Nanobody mutations at the surface of a Cyclobacterium HMA domain

An arginine projects from a helix of the target, an HMA domain-containing protein from Cyclobacterium, and sets a positive charge beside an exposed isoleucine. The site continues across the end of another helix and into a glycine-phenylalanine loop. All structures and binding effects described here are computed, and none has been measured.

Target sequence (possibly one domain of the protein): MTHLITANQKHQMVEVFKTNVSHPKNAKSLVEIIHRQFPAYRANFDLEDCDNILRVECAGKLPHAPYIIETLQRTGFHAEVLADEKENQEDTRG

Starting nanobody: EVQLVESGGGLVQAGGSLRLSCVASGIDVSDSVMAWYRQPPGNERDWVATIFEELINYADSVKGRFTVSRDNAKNTLYLQMNSLEPEDTATYYCWDFDTDIWGQGTLVTVSS

The predicted pose of the binder on its target:
Amino acid sequence: MTHLITANQKHQMVEVFKTNVSHPKNAKSLVEIIHRQFPAYRANFDLEDCDNILRVECAGKLPHAPYIIETLQRTGFHAEVLADEKENQEDTRG
Amino acid sequence: EVQLVESGGGLVQAGGSLRLSCVASGIDVSDSVMAWYRQPPGNERDWVATIFEELINYADSVKGRFTVSRDNAKNTLYLQMNSLEPEDTATYYCWDFDTDIWGQGTLVTVSS
Repeated sequence: MTHLITANQKHQMVEVFKTNVSHPKNAKSLVEIIHRQFPAYRANFDLEDCDNILRVECAGKLPHAPYIIETLQRTGFHAEVLADEKENQEDTRG
Repeated sequence: EVQLVESGGGLVQAGGSLRLSCVASGIDVSDSVMAWYRQPPGNERDWVATIFEELINYADSVKGRFTVSRDNAKNTLYLQMNSLEPEDTATYYCWDFDTDIWGQGTLVTVSS
């Protein structure tokens, strides 16, 4: 059985951040702020993760991480791109 | 047309208080992501506080001394500044997220 992808299918590319955002209502407000500032992005938080993970996705290209970091900074929070530490041995660390 | 007009700046002695106002037109303050920034002489603009719905957040350097609030009936954003220090000397700006519009600024000078 062959799964054909149509010409209009979007490939979501995801950037992942650790943050200091811990309260659910702050996370909800920040998602709304991110969506207002970057209409092509979709964001969500995983607050059960000890790193208070923020995921930002965009169709067809990687979200521009410095814009997200700046957005959190402007609202009094911190975000940094999650380091690529647990890849297999063939992966090169930057 | 969106306009933000700050007022309430002036000269104050250290330990004193000021209340800044930002009157908005063309946007609804009750439904806006808004912030206060300040620009010390010869320096870059620094974030001070943000308000959006129930989210209110402050820079560490002003936490406990400054309070942001709004009066929706007057479409006005406020910054109450208490226990002022000389390091608080700056031009203070209000900013609207959705329009990326800044006010003209209001100067606060804190003398030692």

Numbering is sequential along each chain and follows no antibody scheme. Every mutation is in the binder, and each candidate is built from and compared with the current lead, initially the starting nanobody.

1. Thr50Arg + Leu55Phe is predicted to be harmful. In CDR2, Thr50 hydrogen-bonds to the backbone of target Arg74 and rests against Thr75, while Leu55 lies against target Asn26, Ser29 and Phe77. The variant cannot be placed reliably. Both replacements are larger and may crowd the interface, but their effects cannot be separated.

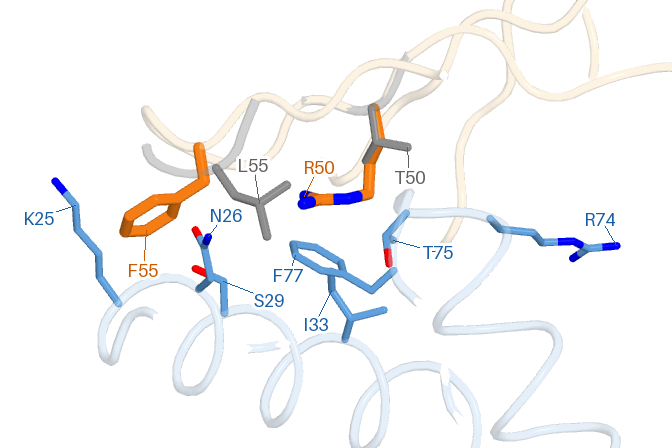
Thr50Arg + Leu55Phe overlaid on the lead's pose near target Ser29, Arg74, Thr75 and Phe77, with old side chains gray, new ones orange and target residues blue. The close-ups each come from a single predicted structure, whose polar contacts are dashed; the text follows the consensus of the predictions, so the two can differ.

2. Met34Leu leaves the modelled interface about the same. Neither hydrophobic side chain keeps steady contact with the target from this CDR1 position, and the mutation is not retained.

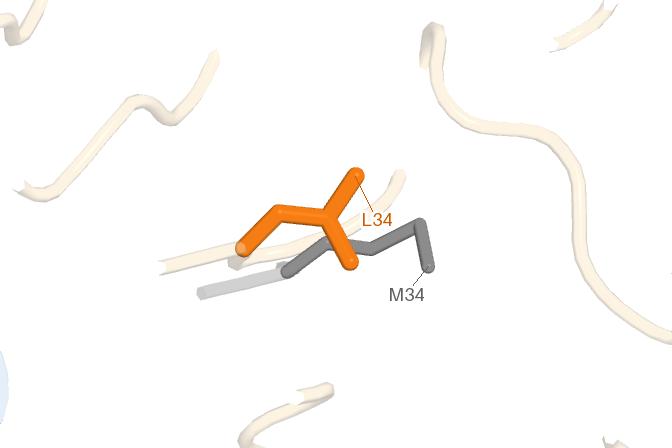
Met34Leu, with no target residue near enough to draw.

3. Asp98Tyr is predicted to be harmless. This CDR3 position exchanges a salt bridge with target Arg36 for packing against target Ile33 and Arg36. The ring's contact may compensate for the lost charge pair, but without a gain the lead keeps Asp98.

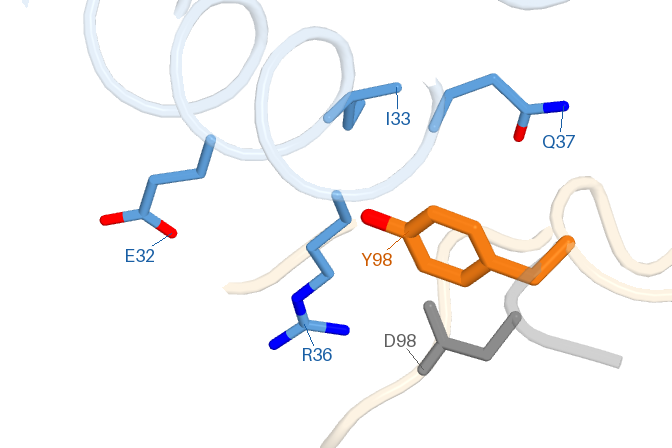
Asp98Tyr beside target Ile33 and Arg36.

4. With Leu55Ala, the modelled interface deteriorates. The binding arrangement becomes uncertain, plausibly because a methyl group cannot cover the surface that leucine fills between target Asn26, Ser29 and Phe77.

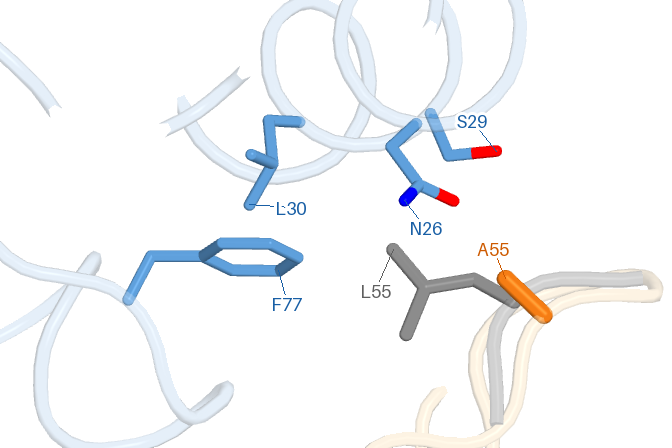
Leu55Ala overlaid on the lead's pose near target Asn26, Ser29 and Phe77.

5. Asn57Phe + Asp98Trp is predicted to be harmful. In CDR2, Asn57 hydrogen-bonds to the backbone of target Thr75 and Gly76 and sits against Gly76 and Phe77. Phenylalanine cannot form those bonds, and tryptophan cannot replace Asp98's salt bridge with target Arg36. No dependable complex emerges, and either mutation could be responsible.

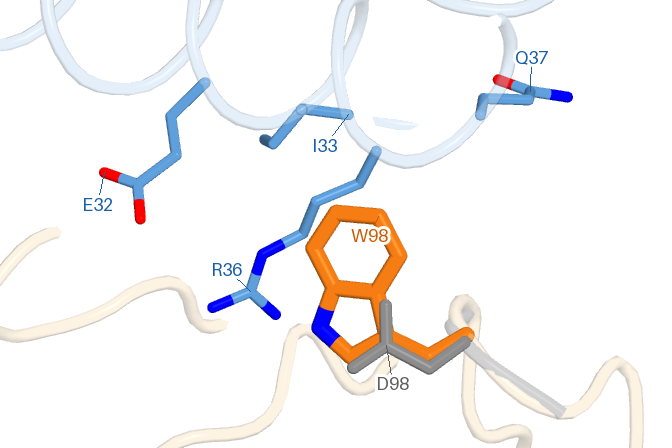
Asp98Trp overlaid on the lead's pose near target Ile33, Arg36 and Gln37.

6. Asn57Phe alone also makes the modelled interface deteriorate. Its placement is again unresolved, so this mutation could account for the previous result. The exposed backbone at target Thr75 and Gly76 appears to suit a compact amide better than a nonpolar ring.

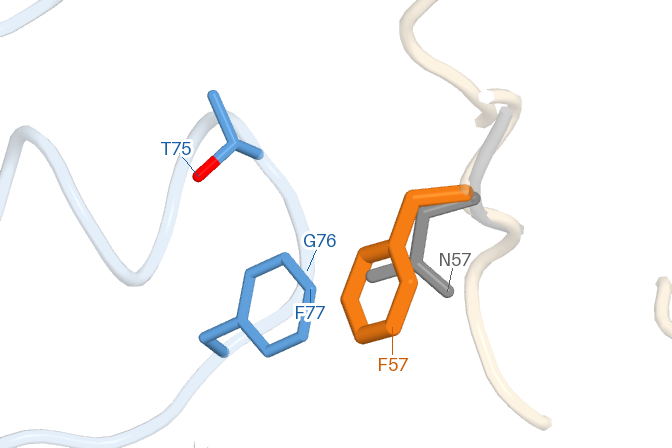
Asn57Phe overlaid on the lead's pose near target Thr75, Gly76 and Phe77.

7. For Asp31Asn + Leu55Pro, the predicted effect is harmful. Asp31 in CDR1 bonds to target Arg36 through its backbone, which asparagine could also do. Proline shortens the reach toward target Phe77 and constrains CDR2, making it the likelier cause, although the variant yields no trustworthy geometry to check.

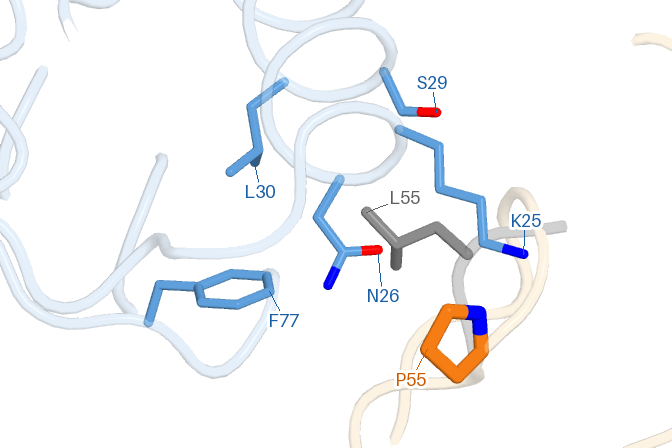
Leu55Pro overlaid on the lead's pose near target Asn26, Ser29 and Phe77.

8. Asp28Leu + Phe97Met improves the modelled interface greatly. Position 28 in CDR1 has no steady target contact before or after. In CDR3, Phe97 lies against target Ile33 and Gln37, whereas Met97 keeps only Gln37. A flexible side chain may let the loop settle better, but the contacts do not explain the gain, and neither mutation is isolated. Both enter the current lead.

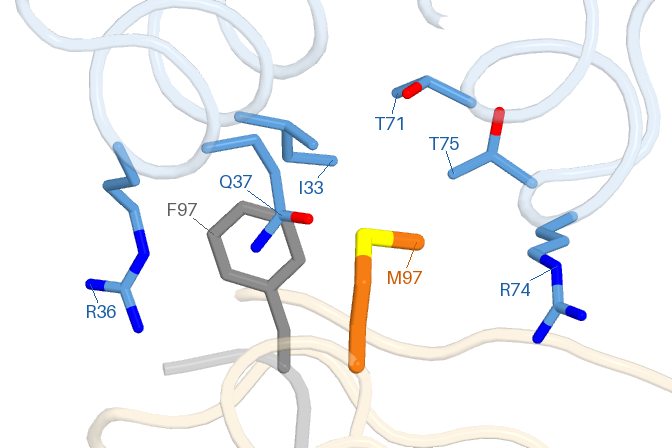
Phe97Met near target Ile33, Arg36 and Gln37.

9. Val33Ser + Glu54Asp is predicted to be very harmful. Binder Val33 in CDR1 makes hydrophobic contact with target Ile33. Glu54 in CDR2, initially salt-bridged to target Lys25, only grazes it in the current lead. The variant's position is uncertain. A polar serine facing isoleucine is a plausible cause, though the shorter acid may contribute.

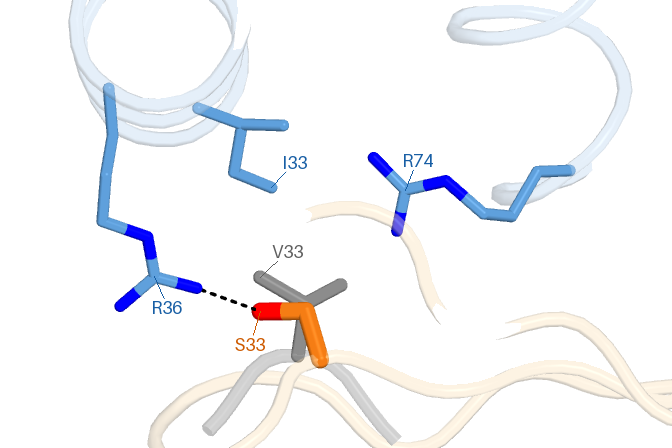
Val33Ser with target Ile33, Arg36 and Arg74.

10. Under Phe52Ser, the modelled interface deteriorates sharply. The CDR2 ring spans target Ser29, Glu32, Ile33 and Arg36 along the helix face. With serine, no convincing binding mode remains, probably because this broad contact is lost.

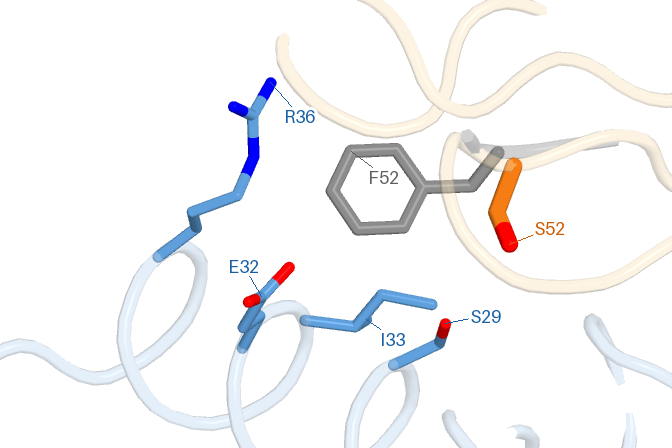
Phe52Ser overlaid on the lead's pose near target Ser29, Glu32, Ile33 and Arg36.

11. Asp31Asn + Asp100Glu is predicted to be harmless. Asn31 preserves the backbone hydrogen bond to target Arg36, and either acid at CDR3 position 100 only brushes target Arg74. This supports proline as the problem in candidate 7, although the background differs. Neither mutation is retained.

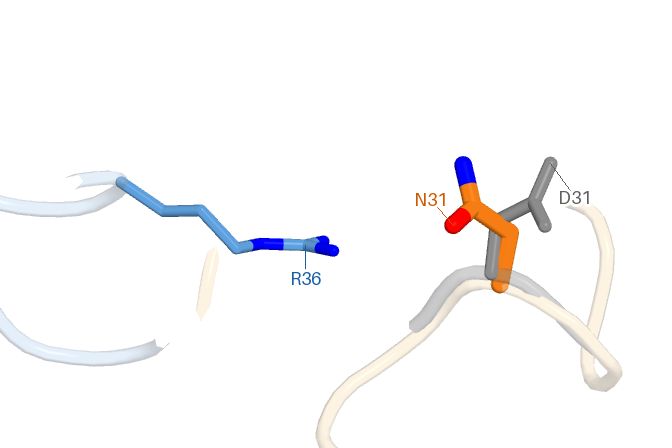
Asp31Asn beside target Arg36.

12. Phe52Leu has a strongly harmful predicted effect. As with serine, the binder has no well-defined placement. Hydrophobicity alone therefore seems insufficient, and the stretch from target Ser29 to Arg36 probably needs a broad, flat ring.

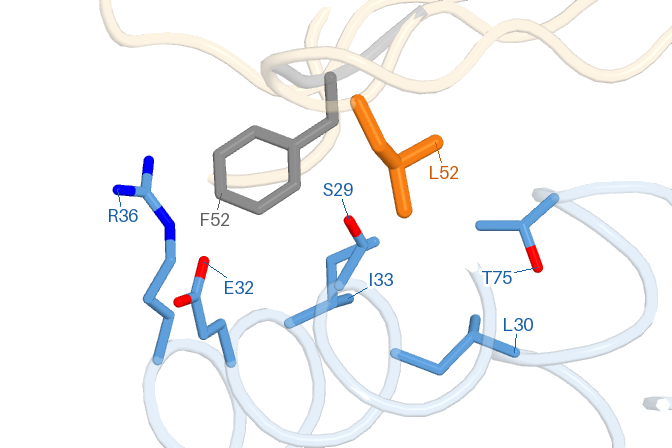
Phe52Leu overlaid on the lead's pose near target Ser29, Glu32, Ile33 and Arg36.

13. Asp31Trp + Asp98Pro causes the modelled interface to deteriorate severely. In the lead, both aspartates engage target Arg36, and Asp98 now also hydrogen-bonds to target Gln37. Proline cannot supply these side-chain interactions, and tryptophan adds bulk near the arginine. The complex is too uncertain to show which matters more.

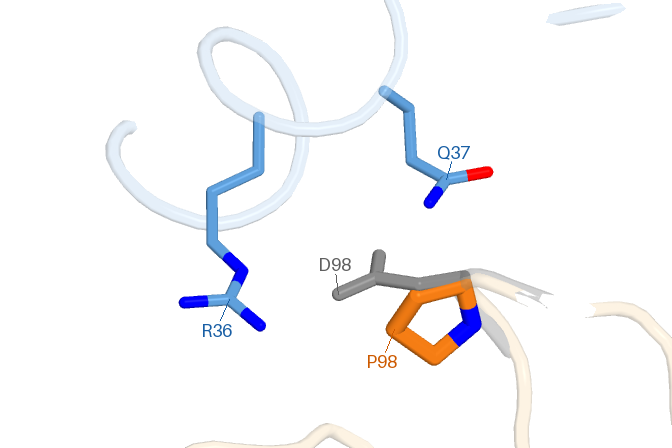
Asp98Pro overlaid on the lead's pose near target Arg36 and Gln37.

14. Phe52Tyr + Asp98Pro is predicted to be harmful. Tyr52 stays against target Ser29, Glu32 and Ile33 and gains a hydrogen bond to Glu32, but loses contact with Arg36. Pro98 makes only glancing contact with target Arg36 and Gln37. The binder keeps a defined position, consistent with a ring suiting position 52. The looser hold on the arginine may explain the decline, which cannot be assigned to either mutation.

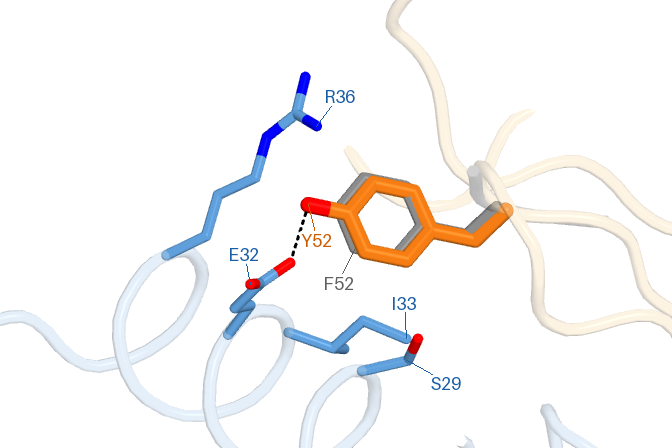
Phe52Tyr against target Ser29, Glu32, Ile33 and Arg36.

15. With Asp31Gly + Thr50His, the modelled interface deteriorates greatly. No reliable arrangement is found. Glycine may loosen the CDR1 backbone that bonds to target Arg36, while histidine may be too large for threonine's place against target Arg74 and Thr75. Crowding would also fit Thr50Arg, but neither replacement at position 50 is tested alone.

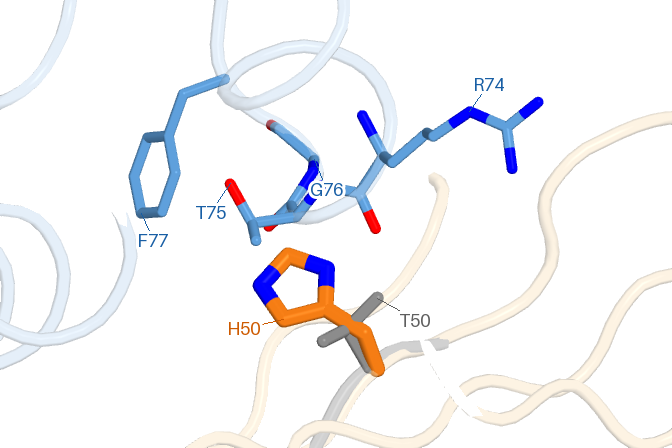
Thr50His overlaid on the lead's pose near target Arg74, Thr75 and Gly76.

16. Met34Leu + Asp100Asn is predicted to be helpful. Leu34 still has no steady target contact, and Asn100 skims target Arg74 as aspartate did, so the contacts offer no explanation. Met34Leu made little difference in the starting design, which hints at Asp100Asn or the combination without settling the matter. Both join the current lead.

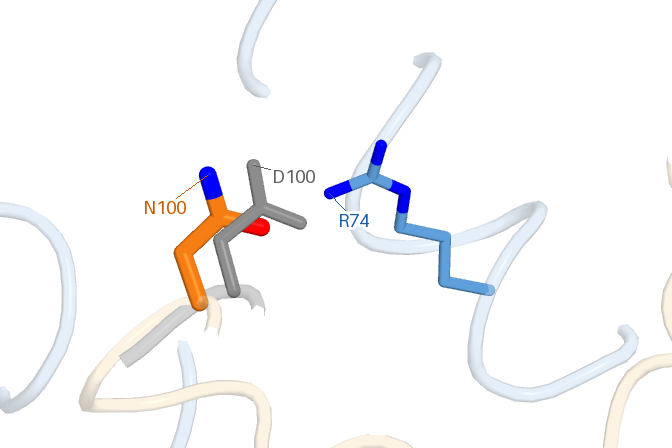
Asp100Asn near target Arg74.

17. Val33Ile improves the modelled interface. Binder Ile33 keeps the contact with target Ile33 and also reaches target Arg36. The added carbon probably fills space beside the arginine's aliphatic stem while preserving a branched, nonpolar side chain. The mutation is retained.

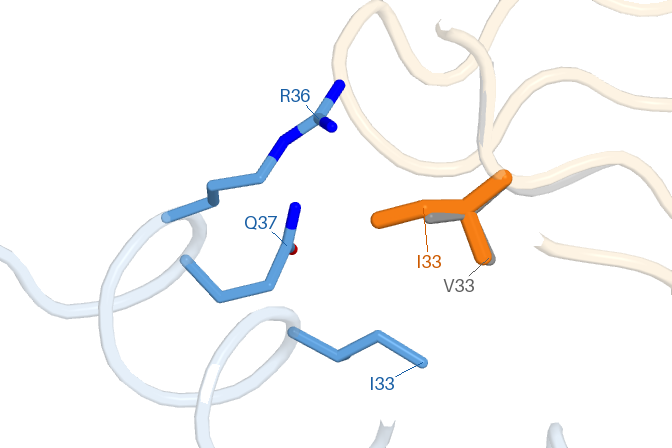
Val33Ile with target Ile33, Arg36 and Gln37.

Candidate 17 is the best design overall and carries Asp28Leu + Val33Ile + Met34Leu + Phe97Met + Asp100Asn. Its predicted interface is confidently defined and far better than that of the starting nanobody.

Final nanobody: EVQLVESGGGLVQAGGSLRLSCVASGILVSDSILAWYRQPPGNERDWVATIFEELINYADSVKGRFTVSRDNAKNTLYLQMNSLEPEDTATYYCWDMDTNIWGQGTLVTVSS

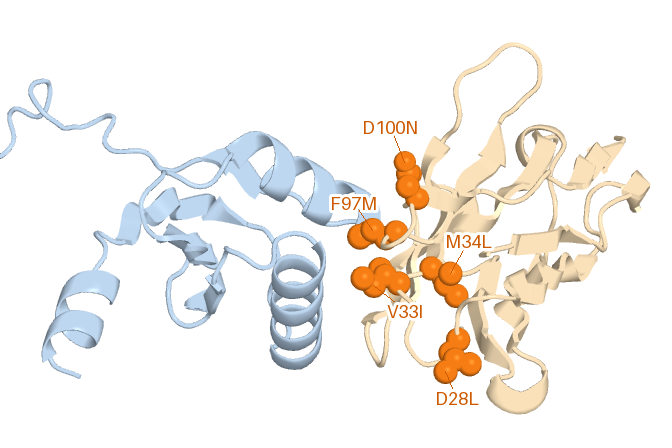
The final complex, with the target pale blue, the binder pale orange and side chains that differ from the start as orange spheres.

The predictions favor a binder that covers target Ile33 and Arg36 with an aromatic ring at position 52 and a branched hydrophobic residue, preferably isoleucine, at position 33. In the final model, binder Asp31 and Asp98 both form salt bridges with target Arg36, although asparagine at 31 and tyrosine at 98 are tolerated in earlier leads. Binder Met97 rests against target Gln37 and arrives with Leu28 in the largest gain.

Toward the target's loop, the models favor compact polar side chains, Thr50 and Asn57, that bond to the backbone from target Arg74 to Gly76. They also favor leucine at binder position 55, which ends up against target Ser29, Leu30 and Phe77. Binder Trp47 and Trp95 contact target Arg74, and binder Glu54 again pairs with target Lys25. Neither tryptophan is varied, nor is binder Glu53, which remains near the like charge of target Glu32.

The clearest changes to avoid, according to the predictions, are losing the ring at binder position 52, trimming Leu55 to alanine and replacing Asn57 with phenylalanine. Bulky residues at 50, serine at 33, tryptophan or glycine at 31, and proline at 55 or 98 also look unfavorable, though that evidence comes only from paired mutations.